Nanobody mutants against a LytTR family transcriptional regulator

Target, a LytTR family transcriptional regulator from Spirosoma: MQARPGAGVRHQIEPDSVIAVTADGNYSYIHLINGERLYVSRTLSWFTQRWPELLRIHKHALINPGFINQYQLKMGKRPIGHVVMKTNLRLEVSRRRIREVETFLGQQS

Starting nanobody, numbered sequentially along its chain: QLQLVESGGGLVQAGGSMRLSCAASRNIVRYFMGWHRQAPGKQRELVAKIFRGYIFYADSVKGRFTISRDNTKNTVYLQMNSLKVEDTAVYYCAAQLNPSTPVYWGQGTQVTVSS

All structures and changes in binding here are predictions, not measurements.

1. Problem: The binder's CDR2 residue Tyr54 rests on target Ile68 and Leu105 and hydrogen-bonds to the Leu105 backbone. Does Y54F compromise binding? Solution: No, it is a large predicted improvement and becomes the parent for further mutations. Phe54 gives up the hydrogen bond but keeps both packing contacts and adds target Tyr71. This hydrophobic patch probably suits a ring without a hydroxyl.

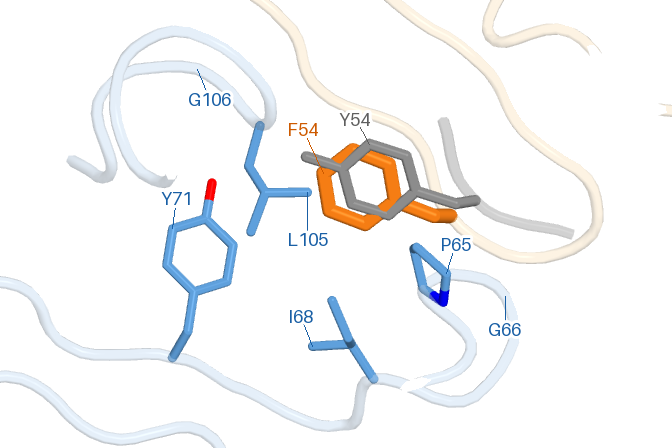
Y54F near target Ile68, Tyr71 and Leu105, with the old side chain gray, the new one orange and target residues blue. In every panel, a dashed line is a polar contact in that particular model; the text follows the consensus of the predictions, so the two can differ.

2. Problem: Phe54 covers that patch, while in CDR3 Leu97 touches target Pro52 and Pro99 touches target Leu55, Glu100 and Phe104. Would F54S, L97V and P99S together make a stronger or weaker binder? Solution: Much weaker, by prediction, so the parent stays. No reliable bound structure emerges. Lost hydrophobic surface is a plausible cause, but no single mutation can be blamed.

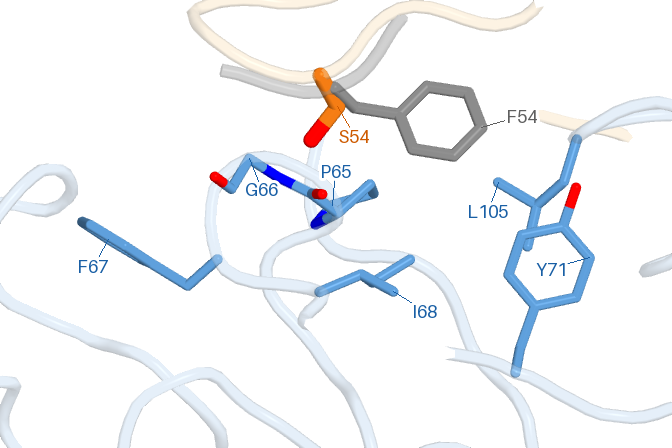
F54S, overlaid on the parent's pose, near target Ile68, Tyr71 and Leu105.

3. Problem: Phe32 in CDR1 lies against target Pro65 and Phe104. In which direction does F32M move binding? Solution: Sharply downward in the prediction, and the mutant is set aside. Its placement is uncertain, but in this parent the ring may provide support that flexible methionine cannot.

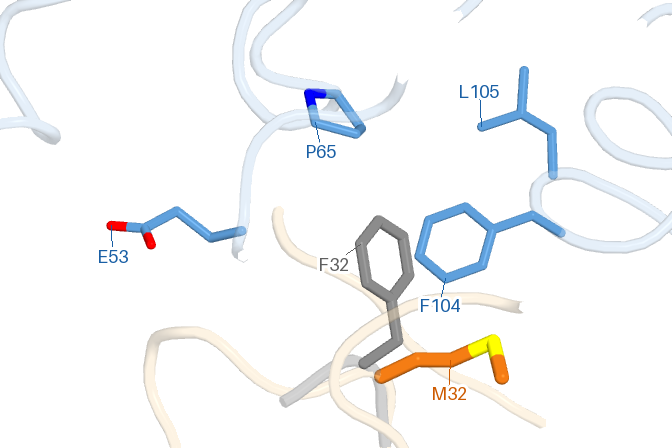
F32M near target Pro65 and Phe104.

4. Problem: Phe56 in CDR2 lies over target Gly106 and Gln107. Can you order F56Q without worrying about losing binding? Solution: No, predicted binding drops steeply, so Phe56 stays. The new contacts cannot be trusted, though a polar amide probably covers this loop less well than a flat ring.

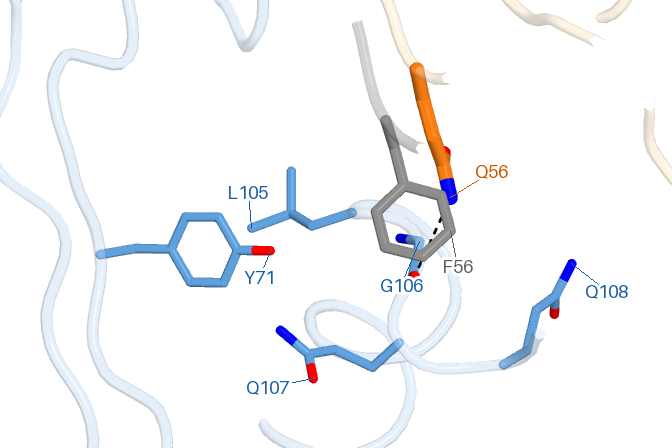
F56Q beside target Gly106 and Gln107.

5. Problem: Is F56L, which puts a nonpolar side chain over the same two target residues, deleterious? Solution: Yes, severely so in the model, and the parent stands. No convincing complex results, which suggests that hydrophobicity alone is insufficient here.

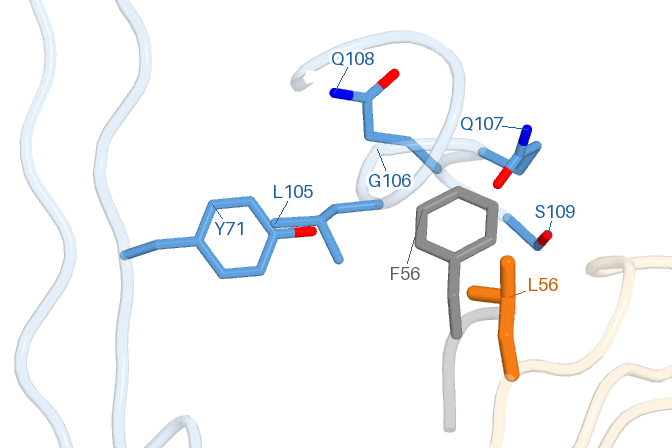
F56L beside target Leu105, Gly106 and Gln107.

6. Problem: F56I replaces the ring on that loop with a side chain branched at its beta carbon. Does it compromise binding? Solution: Yes, heavily, by prediction, and Phe56 is retained. Again the binder has no dependable placement. Glycine leaves the target backbone exposed, and a flat aromatic face may fit it better than any of these replacements.

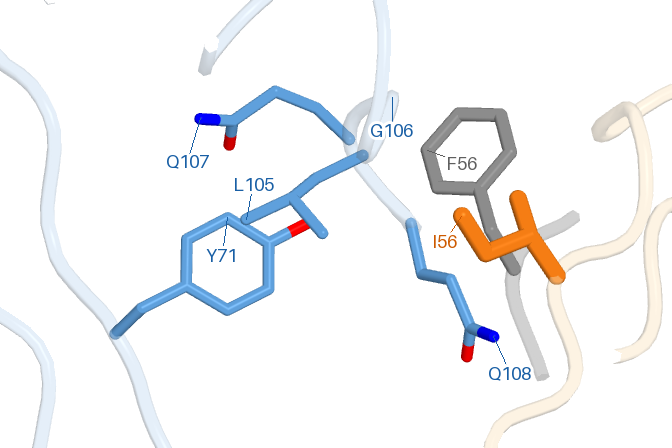
F56I beside target Gly106, Gln107 and Gln108.

7. Problem: Phe54 contacts target Ile68, Tyr71 and Leu105. Would you call the F54I mutant stronger or weaker? Solution: It is predicted to be far weaker and is dropped. Its contacts are unresolved, but isoleucine may lack the reach and breadth to span the patch.

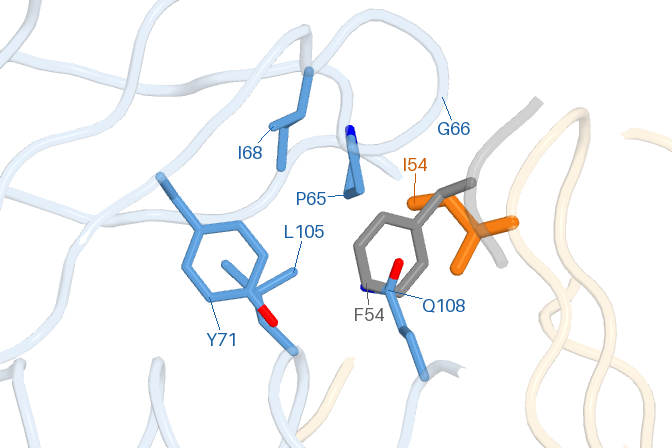
F54I near target Ile68, Tyr71 and Leu105.

8. Problem: Lys49 in CDR2 hydrogen-bonds to the backbone of target Phe104. Which way does K49D shift binding? Solution: Far downward, as computed, so Lys49 stays. There is no credible pose to inspect. Aspartate is short and negatively charged, and presumably cannot replace lysine as a donor to a backbone carbonyl.

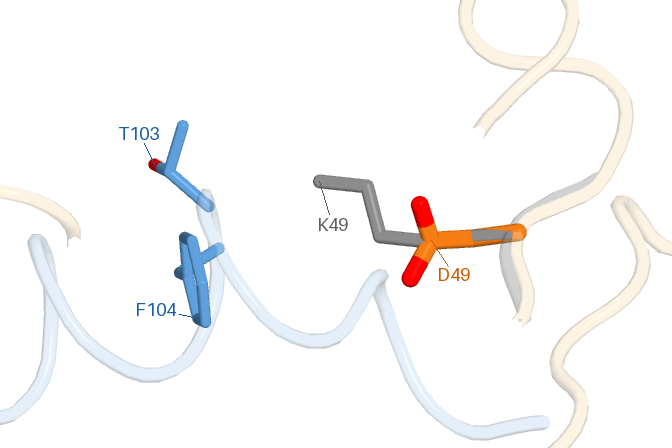
K49D, overlaid on the parent's pose, near target Thr103 and Phe104.

9. Problem: Phe32 touches target Pro65 and Phe104. In CDR3, Asn98 hydrogen-bonds to the target's Pro52 backbone, and Ser100 has no consistent partner. Can you safely order F32M, N98G and S100R together? Solution: Yes, binding is expected to improve, and this becomes the parent. Met32 keeps target Phe104, Gly98 only grazes target Pro52 and Phe104, and Arg100 forms a salt bridge with target Glu100, though near the target's like-charged Arg97. Lys49 gains a hydrogen bond to the target's Thr103 backbone and packing against Phe104, while Pro99 loses target Glu100. Since F32M alone fares badly, one or both CDR3 mutations apparently compensate.

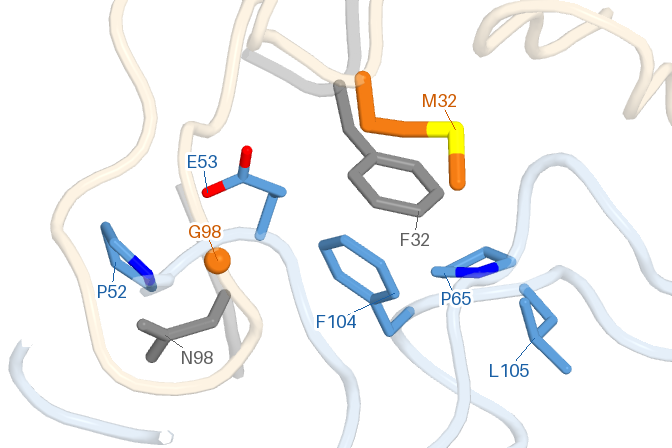
F32M and N98G near target Pro52, Pro65 and Phe104.

10. Problem: Arg30 in CDR1 leans on target Pro52 and Glu53, forming a salt bridge with the latter. Is R30N deleterious? Solution: Yes, the predicted loss is large, and the parent is kept. The model cannot place this mutant securely, perhaps because short, neutral asparagine cannot preserve the charge pair.

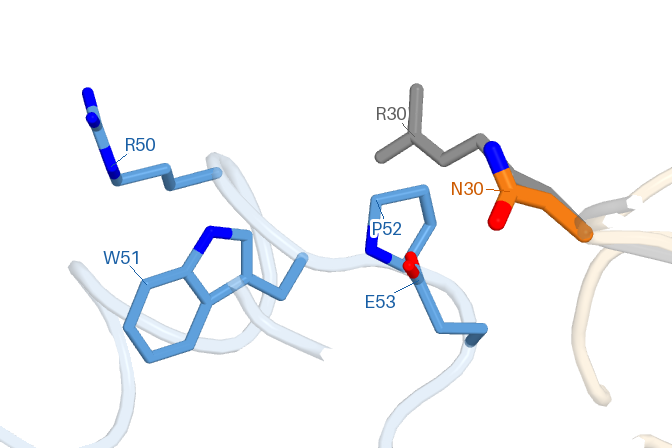
R30N, overlaid on the parent's pose, near target Pro52 and Glu53.

11. Problem: The binder's Pro99 now touches target Leu55 and Phe104. Does P99M compromise binding? Solution: No, it is a predicted improvement and is carried forward. Met99 keeps both contacts and adds target Glu100 and Val101, while binder Arg52 gains a salt bridge to target Asp16. The longer side chain probably fills more of the space between the target's strand and helix.

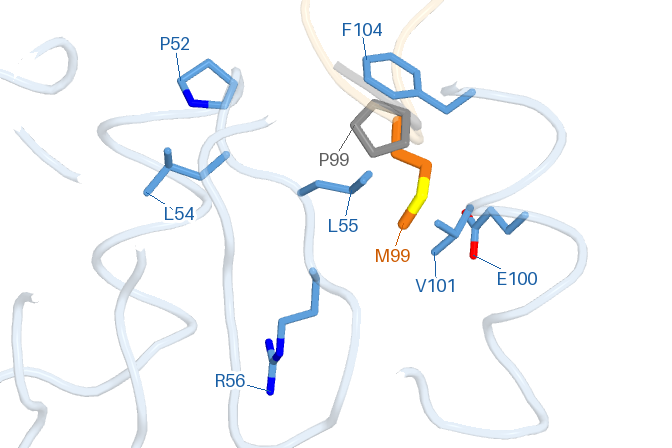
P99M among target Leu55, Glu100, Val101 and Phe104.

12. Problem: Phe51 in CDR2 sits against target Glu53, Pro65 and Gly66. Would F51L be stronger or weaker? Solution: Neither; predicted binding is comparable, and the parent stays. Leu51 loses only target Glu53, which binder Leu97 now touches, and binder Arg52 picks up target Gly66 and Phe67. Neighbors seem able to make up for the smaller side chain.

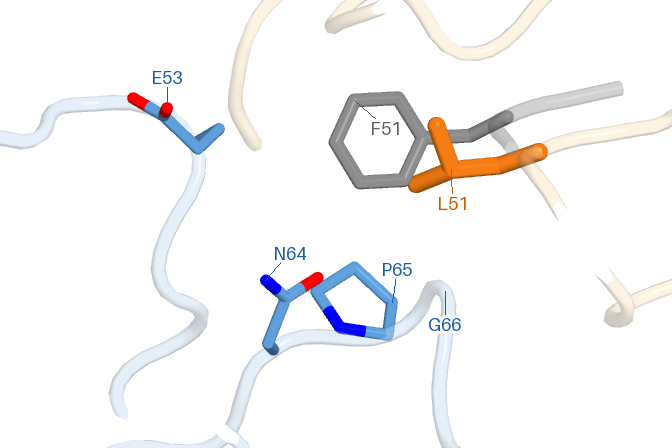
F51L near target Glu53, Pro65 and Gly66.

13. Problem: The binder's Met32 rests on target Phe104. In which direction does M32I move binding? Solution: Steeply downward in the prediction, so Met32 remains. Ile32 still touches target Phe104, but Lys49 loses its bond to target Thr103, and Phe51 trades target Glu53 and Gly66 for Leu105. Although Arg52 gains packing, branching near the backbone may disturb the surrounding fit.

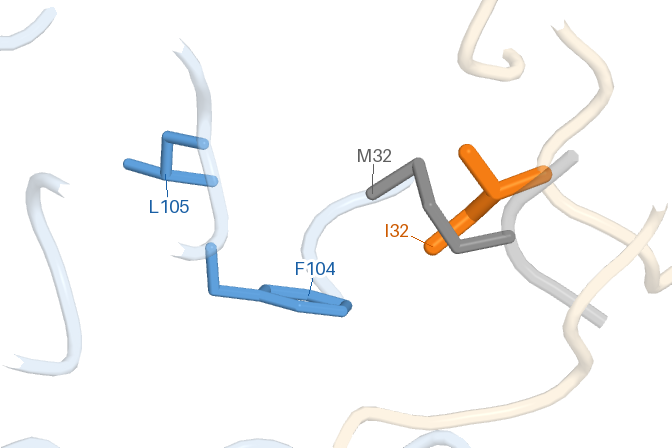
M32I beside target Phe104 and Leu105.

14. Problem: Arg30 packs and pairs with target Glu53. Can you order R30Y without risking binding? Solution: No, binding is expected to fall sharply, and the mutant is discarded. It yields no trustworthy complex. With both a small and a bulky neutral replacement faring poorly, the positive charge is the likely requirement.

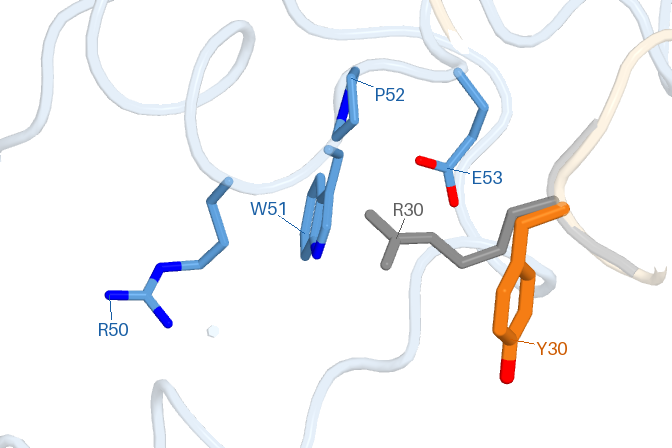
R30Y, overlaid on the parent's pose, near target Pro52 and Glu53.

15. Problem: Binder Arg100 packs and forms a salt bridge with target Glu100, close to target Arg97. Is R100S deleterious? Solution: No, it is predicted to be neutral, and the parent is unchanged. Ser100 only brushes target Glu100, so lost attraction may be balanced by relief from repulsion.

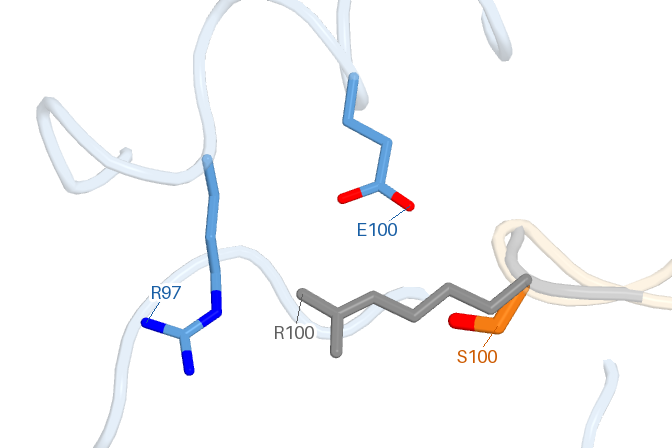
R100S near target Arg97 and Glu100.

16. Problem: Met32 contacts only target Phe104. Does M32F compromise binding relative to the parent? Solution: No, it matches the parent in the prediction, and Met32 is kept. The ring adds target Glu53 and Pro65, but Lys49 loses its bond to target Thr103 and Arg52 loses target Asp16. These changes may cancel. Phenylalanine's earlier advantage appears to depend on the CDR3 sequence.

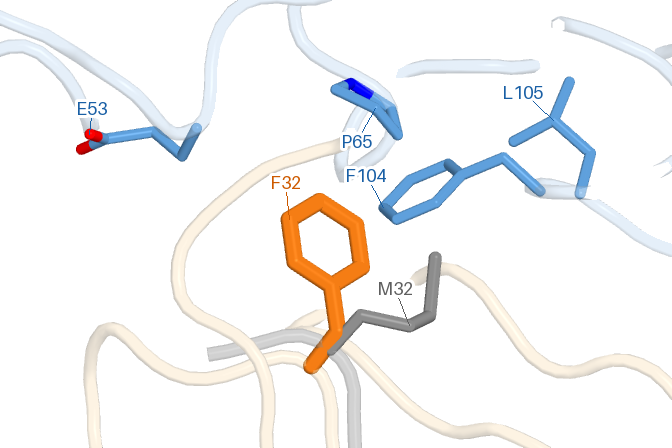
M32F near target Glu53, Pro65 and Phe104.

17. Problem: M32T puts a short, polar side chain where methionine meets target Phe104. Is the result stronger or weaker? Solution: Much weaker, as modelled, so the parent stands. Thr32 hardly reaches target Phe104, and binder Lys49, Phe51 and Met99 lose target Thr103, Gly66 and Val101, respectively. As with isoleucine, a short, beta-branched side chain seems a poor fit.

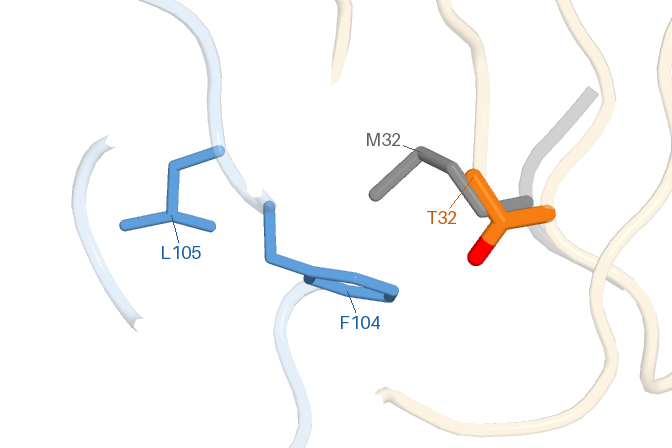
M32T beside target Phe104 and Leu105.

The best design overall is mutant 11, which carries F32M, Y54F, N98G, P99M and S100R. Its interface is confidently modelled, and it is predicted to bind far better than the starting nanobody.

Final sequence: QLQLVESGGGLVQAGGSMRLSCAASRNIVRYMMGWHRQAPGKQRELVAKIFRGFIFYADSVKGRFTISRDNTKNTVYLQMNSLKVEDTAVYYCAAQLGMRTPVYWGQGTQVTVSS

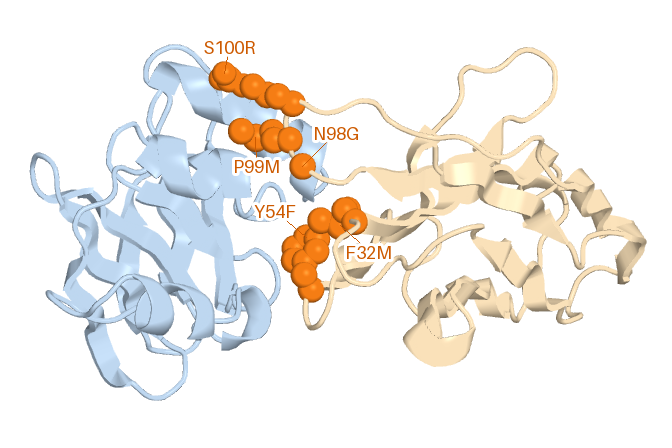
The final complex, with the target pale blue, the binder pale orange and side chains that differ from the start as orange spheres.

Against this target, the predictions favor phenylalanine at binder position 54, on target Ile68, Tyr71 and Leu105, and at 56, over target Gly106 and Gln107. Around target Phe104 they favor Met99, a backbone hydrogen bond from Lys49, and phenylalanine or methionine at 32, the latter only alongside the altered CDR3. They also favor Arg30 opposite target Glu53. There is more freedom at binder position 51, which tolerates leucine, and at 100, which tolerates serine. They argue against removing the ring at 54 or 56, placing beta-branched residues at 32, neutralizing position 30 or putting aspartate at 49.